# Editing a minibinder against a DUF427 protein

The surface covered by this binder is a short stretch of exposed β-strand and its neighbouring loops on a DUF427 domain-containing protein. It offers backbone groups for hydrogen bonding, along with threonine, methionine, proline and valine side chains.

Target sequence: MPQAIWNGVAIAKTDDTVIVEGNHYFPKEDVPAQFLKPSATTTMCPWKGVAHYYTIVAGGAENPDAAWYYPDPKPAAAEIKDRIAFWKGVKIS

The starting minibinder, 64 residues long: GRVKEYKVDKYEIKVTFKMEDGATKIYEYGGEFSREEVKENLRDYLKDEISEELLEEIVNEVFQ

Predicted complex (target, then binder):
Amino acid sequence: MPQAIWNGVAIAKTDDTVIVEGNHYFPKEDVPAQFLKPSATTTMCPWKGVAHYYTIVAGGAENPDAAWYYPDPKPAAAEIKDRIAFWKGVKIS
Amino acid sequence: GRVKEYKVDKYEIKVTFKMEDGATKIYEYGGEFSREEVKENLRDYLKDEISEELLEEIVNEVFQ
Repeated sequence: MPQAIWNGVAIAKTDDTVIVEGNHYFPKEDVPAQFLKPSATTTMCPWKGVAHYYTIVAGGAENPDAAWYYPDPKPAAAEIKDRIAFWKGVKIS
Repeated sequence: GRVKEYKVDKYEIKVTFKMEDGATKIYEYGGEFSREEVKENLRDYLKDEISEELLEEIVNEVFQ
């Protein structure tokens, strides 16, 4: 079962990831909201749309902008709508 | 808020914006986009937070 681990904490677990460009996209319901703090950062990818970011909060520490998702993706990225992906030292195992 | 400052990074093919309200917005562009496509994409992304004059300036820098 794929897990996302940061700072010694499993912040997401699921059997149901979608892989796009090497990133594992977890169902939002499989990422406990307690680990996610909203960020004002966005990015725009011309084919995926606008990504919104979270700061990960776990194990007494914060990892700024270490999670992202697409609430309104462009059609080519519809399969990852609202799913959460991770970077910045978050390990998928 | 309106655009406070920007940086064009041609190696990573992105434009980073710092907004007056403290937000960070990042436009990732591919090498296949025309000058007009980049301008339209930035207009759609930033809307009224960016002036047409600044759009022209950024697009000129991207395609330098």

All structures and binding outcomes here were computed, and none was measured in an experiment.

At the start, the binder's third strand paired with the target's strand, joining the backbones of binder Thr24, Ile26 and Glu28 to target Thr42 and Met44. Binder Tyr27 rested against target Met44 and Pro46, and binder Phe33 also met that proline. From the binder's first helix, Tyr45 hydrogen-bonded to target Thr42 and lay against target Met44 and Val50.

A script chose the edits, applying each step to the best binder so far, the running best.

## Step 1: Asp44Glu

Asp44Glu yielded a binder predicted to grip the target more firmly than the starting design. The aspartate, on the first helix, had no stable partner on the target, whereas glutamate formed a salt bridge with target Lys74. The extra methylene probably brought the charge within reach. Binder Ala23 also gained contact with target Ala40, as did binder Tyr45 with target Thr43. The edit was kept.

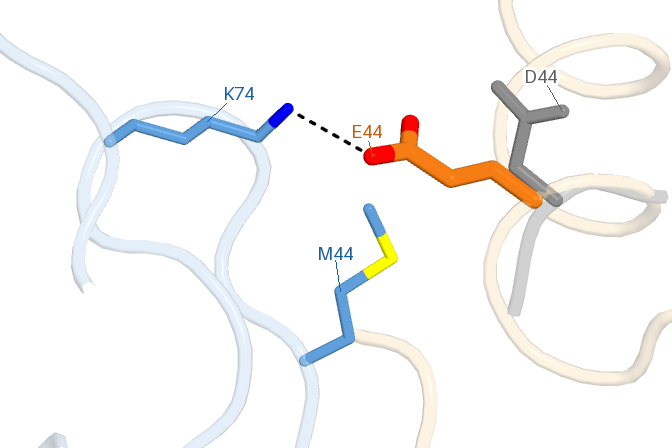
Asp44Glu beside target Met44 and Lys74, with the old side chain in gray, the new one in orange and target residues in blue. Throughout, dashed lines are the polar contacts of just the one model drawn; the text follows the consensus of the predictions, so the two can differ.

## Step 2: Thr24Asn and Ile26Thr

The prediction was that Thr24Asn with Ile26Thr weakened binding. Both third-strand positions retained their backbone hydrogen bonds, and residue 26 still touched target Thr43. Threonine offers less nonpolar surface than isoleucine, and asparagine suits strands less than threonine, so either edit might have contributed. Neither was kept.

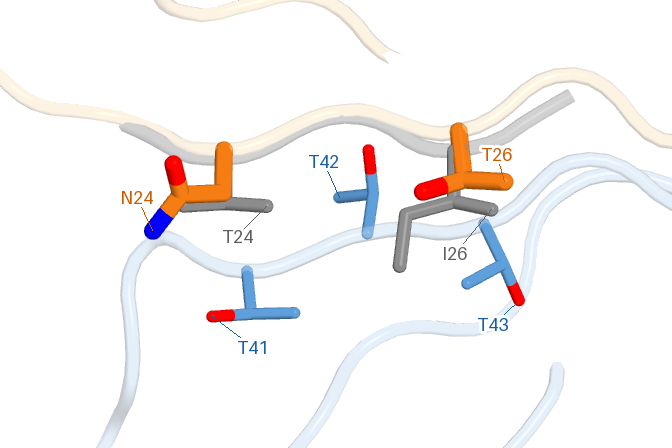
Thr24Asn and Ile26Thr alongside target Thr41, Thr42 and Thr43.

## Step 3: Glu44Asp and Leu54Ile

With Glu44Asp and Leu54Ile, modelled target engagement fell below the running best. Shortening binder residue 44 reduced its salt bridge with target Lys74 to a glancing contact, and the other gains of step 1 vanished. Binder position 54, on the second helix, had no lasting target contact either way, making the reversal the likelier cause. Both edits were dropped.

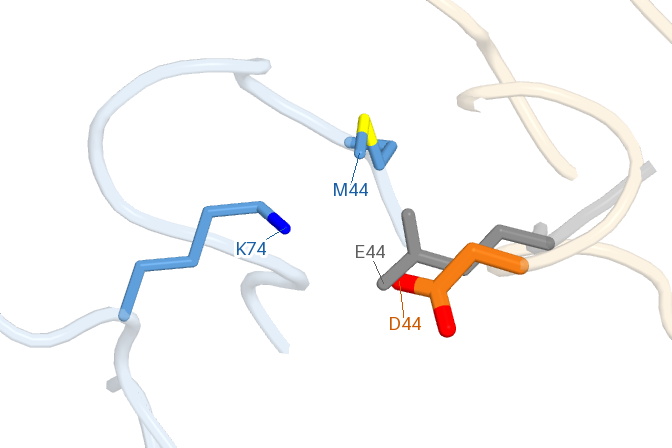
Glu44Asp near target Met44 and Lys74.

## Step 4: Phe17Met, Phe33Tyr and Arg35Lys

For Phe17Met, Phe33Tyr and Arg35Lys together, the model expected binding to fall. In the binder's loop, Tyr33 met target Pro46 as phenylalanine had, while the other edited positions stayed off the interface. Binder Asn41 gained contact with that proline, but binder Glu28 lost its backbone bond to target Met44. Looser strand pairing may explain the result, and the set was discarded.

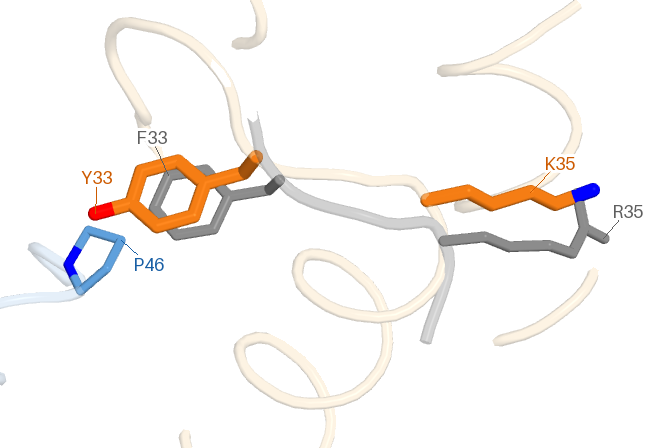
Phe33Tyr and Arg35Lys, shown with target Pro46.

## Step 5: Thr16Ile

Thr16Ile was expected to leave affinity about the same. Neither side chain at this second-strand position engaged the target, and both are β-branched, a shape that suits strands. The running best retained threonine.

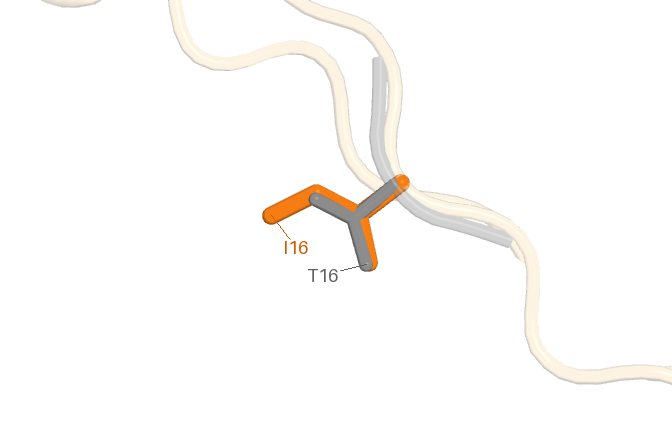
Thr16Ile, with no target residue near enough to draw.

## Step 6: Ile13Glu and Glu28Leu

Ile13Glu with Glu28Leu gave a firmer predicted grip than the running best. Binder position 13, on the second strand, remained outside the interface. Binder Leu28 preserved the backbone bond to target Met44, while binder Ala23 lost contact with target Ala40. Leucine may suit these fairly nonpolar surroundings better than glutamate, but the contacts do not explain the gain. Both edits were carried forward.

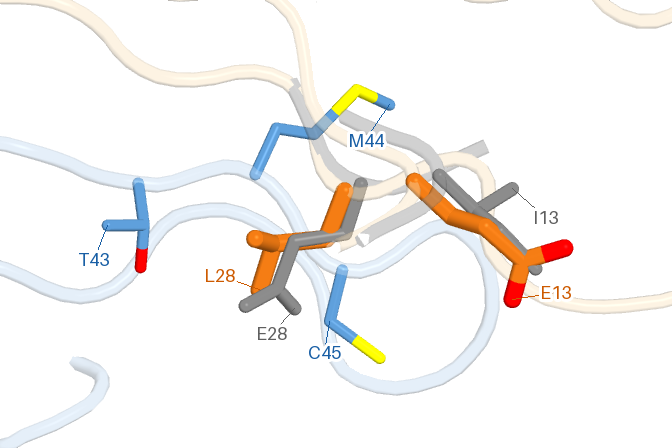
Glu28Leu and Ile13Glu, shown with target Thr43, Met44 and Cys45.

## Step 7: Ile26Val, Phe33Gln and Tyr45Leu

The forecast was that Ile26Val, Phe33Gln and Tyr45Leu greatly weakened binding. Valine and glutamine preserved their predecessors' contacts. Binder Leu45 still touched target Met44 and Val50, but lost target Thr43 and, lacking a hydroxyl, the hydrogen bonds to target Thr42. Binder Tyr27 also left target Pro46. These losses plausibly outweighed a new hydrogen bond from binder Asn41 to target Lys74. None of the edits was kept.

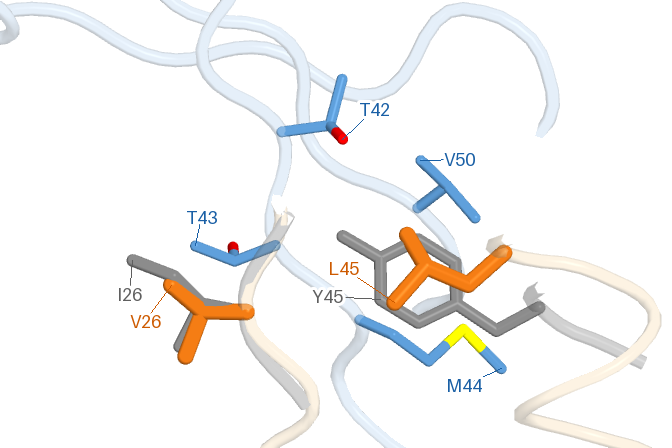
Tyr45Leu and Ile26Val against target Thr42, Thr43, Met44 and Val50.

## Step 8: Tyr27Met and Tyr45Met

Computed engagement dropped sharply with Tyr27Met and Tyr45Met. The tyrosines had covered target Thr42, Thr43, Met44, Pro46 and Val50, but the variant could not be placed reliably on the target. Flexible methionines may be poor substitutes for flat rings, although the two effects cannot be separated. Both tyrosines stayed.

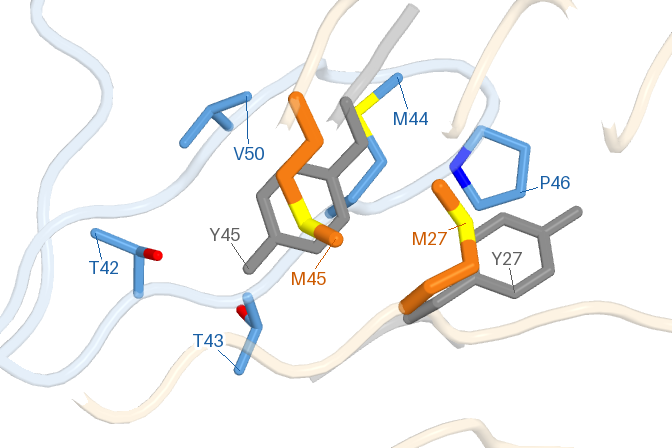
Tyr27Met and Tyr45Met, shown with target Thr42, Met44, Pro46 and Val50.

## Step 9: Lys25Tyr and Asn41Glu

For Lys25Tyr with Asn41Glu, the model expected binding to fall steeply. Binder Lys25, on the third strand, had only grazed target Thr42, while binder Asn41, on the first helix, had leaned on target Met44. No trustworthy arrangement of the complex emerged, so the cause remained unclear. The pair was dropped.

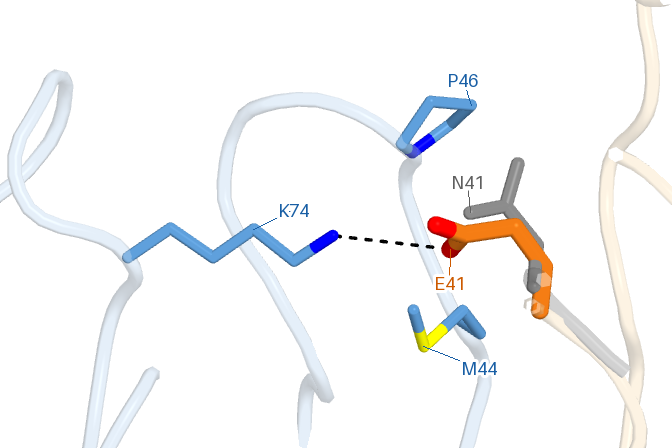
Asn41Glu, shown with target Met44, Pro46 and Lys74.

## Step 10: Tyr29Phe and Phe33Tyr

Tyr29Phe and Phe33Tyr were together expected to raise affinity. Of these binder loop positions, 29 made no consistent target contact and 33 stayed against target Pro46. Nearby, binder Leu28 gained packing against target Cys45, suggesting a closer fit at the strand's end. Phe33Tyr had also appeared in the losing set of step 4, a reminder that a group's outcome says little about each member. Both edits were kept.

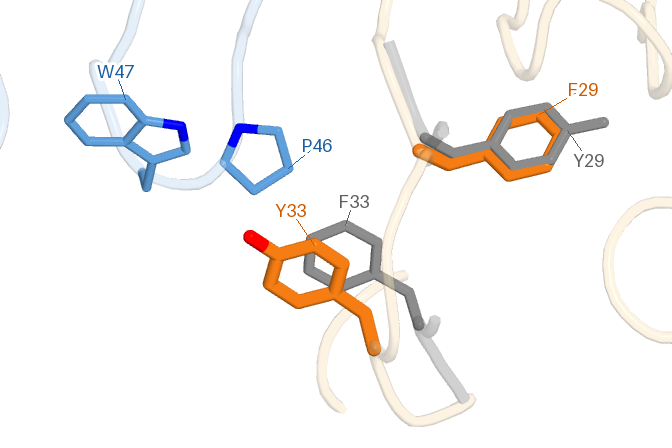
Tyr29Phe and Phe33Tyr, shown with target Pro46 and Trp47.

## Step 11: Thr24Gln and Leu28Trp

Thr24Gln with Leu28Trp produced a binder predicted to hold the target less firmly. The backbone bonds survived, but tryptophan lost leucine's packing against target Met44 and Cys45, perhaps because it was too bulky. Binder Asn41 also lost target Met44, although binder Tyr45 gained a hydrogen bond to the backbone of target Thr43. The running best was unchanged.

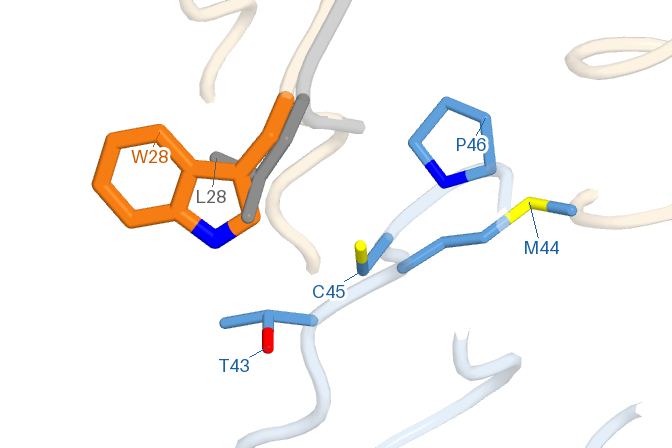
Leu28Trp beside target Thr43, Met44, Cys45 and Pro46.

## Step 12: Tyr45Trp

The prediction was that Tyr45Trp greatly weakened binding. Tryptophan still covered target Thr43, Met44 and Val50 but made no hydrogen bond to target Thr42. Binder Leu28 and Asn41 lost their packing against target Met44, and the salt bridge to target Lys74 broke. This lone edit suggests that an aromatic ring is not enough, and that tyrosine's hydroxyl, its size or both matter. Tyrosine was retained.

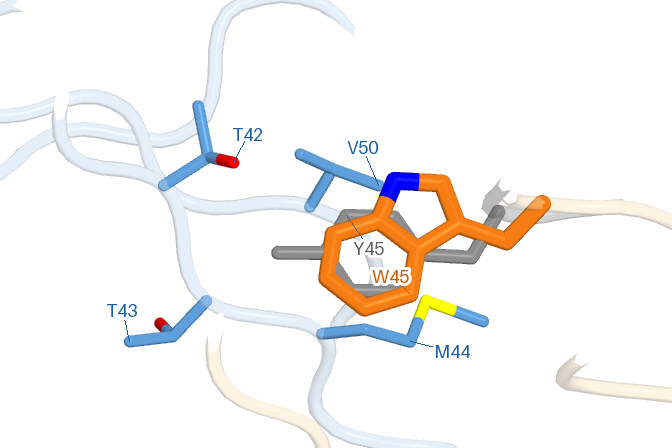
Tyr45Trp against target Thr42, Thr43, Met44 and Val50.

## Step 13: Tyr45Ser

Tyr45Ser left modelled engagement far below the running best, with no dependable placement of the binder. Serine has a hydroxyl, but is probably too short to reach target Thr42 or cover target Met44 and Val50 as tyrosine did. The edit was discarded.

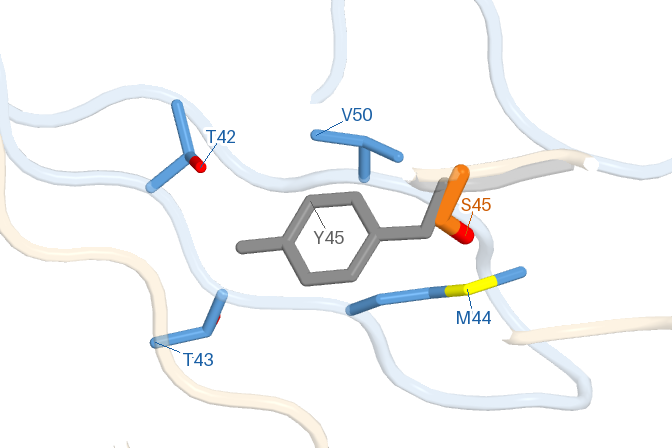
Tyr45Ser laid onto the earlier design's pose, with target Thr42, Thr43, Met44 and Val50.

## Step 14: Ile26Val, Tyr33Val and Tyr45Arg

For Ile26Val, Tyr33Val and Tyr45Arg, the model expected a large fall in binding. The old residues had reached from target Thr42 to Pro46 and Val50, while the new contacts were too uncertain to read. A charged arginine facing target Met44 and Val50 is a reasonable suspect, though it was not tested alone. The set was dropped.

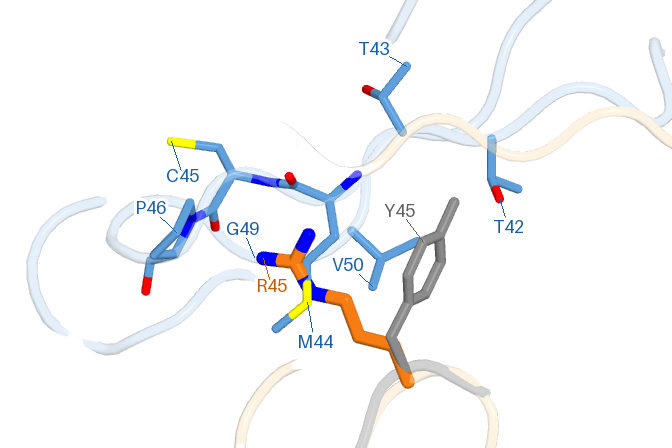
Tyr45Arg laid onto the earlier design's pose, with target residues including Thr42, Met44 and Val50.

## Step 15: Leu28His, Tyr33Val and Asn41Asp

Leu28His, Tyr33Val and Asn41Asp were expected to lower affinity. Binder His28 kept its backbone bond but lost the packing against target Met44 and Cys45, and binder Val33 no longer held target Pro46. Binder Asp41 still touched target Met44. Reduced nonpolar contact was the likely cost, and none of the edits was kept.

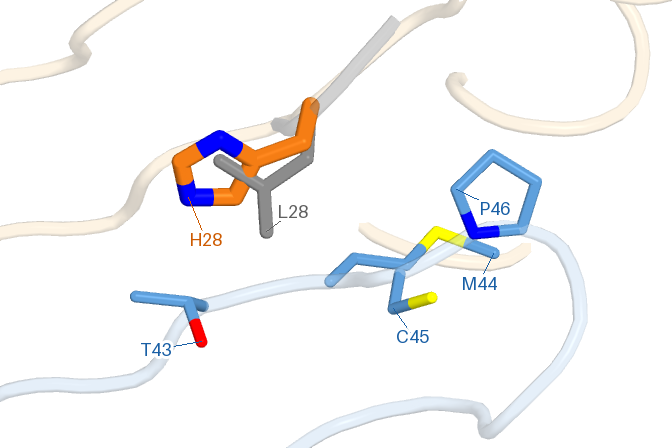
Leu28His beside target Thr43, Met44, Cys45 and Pro46.

## Step 16: Thr16Ile, Asn41Asp and Leu42Ile

Thr16Ile, Asn41Asp and Leu42Ile yielded a firmer predicted grip. Binder Asp41 lay against target Met44 as asparagine had, and binder positions 16 and 42 had no regular target partner before or after. The contacts leave the gain unexplained, though attraction between the aspartate and target Lys74, or better packing within the binder, could have contributed. All three edits were carried forward.

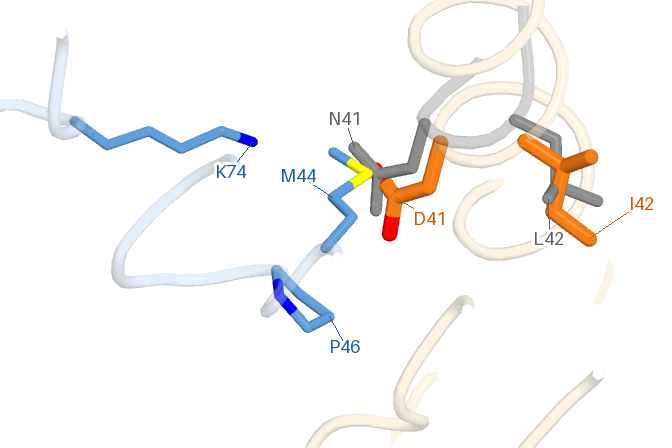
Asn41Asp and Leu42Ile, shown with target Met44, Pro46 and Lys74.

## Step 17: Tyr27Phe

The forecast was that Tyr27Phe weakened binding severely. Without its hydroxyl, this third-strand ring still met target Met44 but lost target Pro46. The hydroxyl may have touched the proline itself or helped position the ring. Tyrosine stayed.

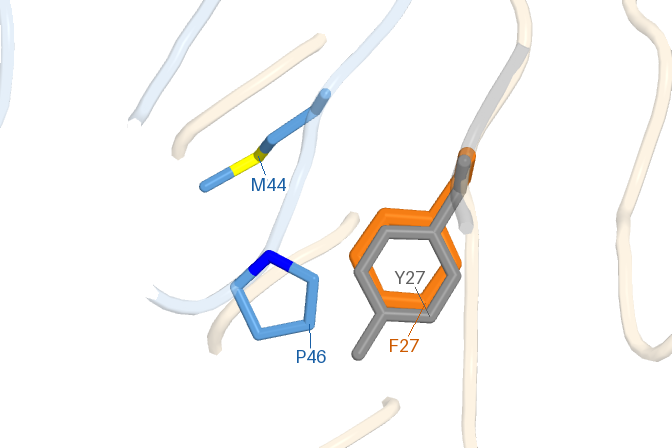
Tyr27Phe beside target Met44 and Pro46.

## Step 18: Leu28Phe

With Leu28Phe, computed engagement was greatly reduced. In the running best, leucine nestled against target Thr43, Met44 and Cys45. Phenylalanine kept the backbone bond but packed only against the threonine, suggesting that a rigid ring fits here less well than a branched chain. The edit was dropped.

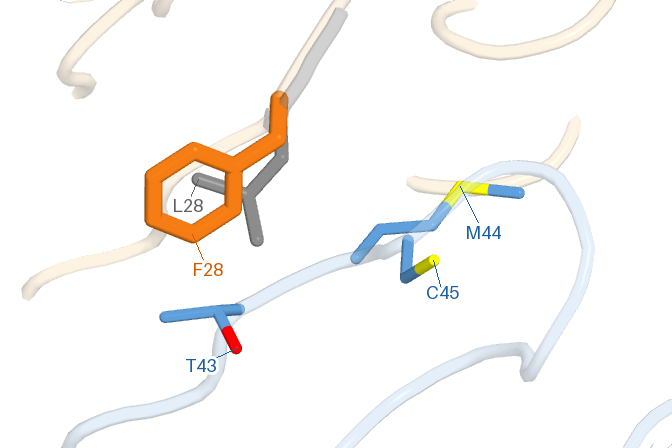
Leu28Phe beside target Thr43, Met44 and Cys45.

## The best design

The overall best came from step 16 and was predicted to bind far better than the start. It carried Ile13Glu, Thr16Ile, Glu28Leu, Tyr29Phe, Phe33Tyr, Asn41Asp, Leu42Ile and Asp44Glu.

Final sequence: GRVKEYKVDKYEEKVIFKMEDGATKIYLFGGEYSREEVKEDIREYLKDEISEELLEEIVNEVFQ

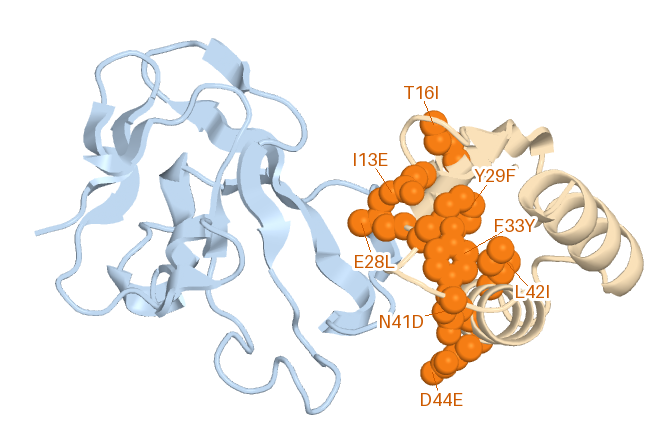
The final complex, with the target in pale blue, the binder in pale orange and side chains that differ from the start as orange spheres.

## What this target wants

The predictions favor a binder strand whose backbone at positions 24, 26 and 28 pairs with target Thr42 and Met44. Along it, they favor β-branched Thr24 and Ile26, a Tyr27 spanning target Met44 and Pro46, and a Leu28 fitted against target Thr43, Met44 and Cys45. On the binder's helix, they strongly favor Tyr45, which combines hydrogen bonding to target Thr42 with packing over target Thr43, Met44 and Val50.

Support is softer for binder Asp41, which touches target Met44, and for an aromatic ring at binder position 33, since neither was tested alone. Binder Glu44 helped when introduced, although its salt bridge, like the contact from position 33, was not among the final design's consistent contacts.

The predictions argue against replacing binder Tyr27 or Tyr45, even with another aromatic residue, and against rings at binder position 28. Several losing variants kept their strand pairing, so this surface appears to need well-fitted side chains as well as a matching backbone.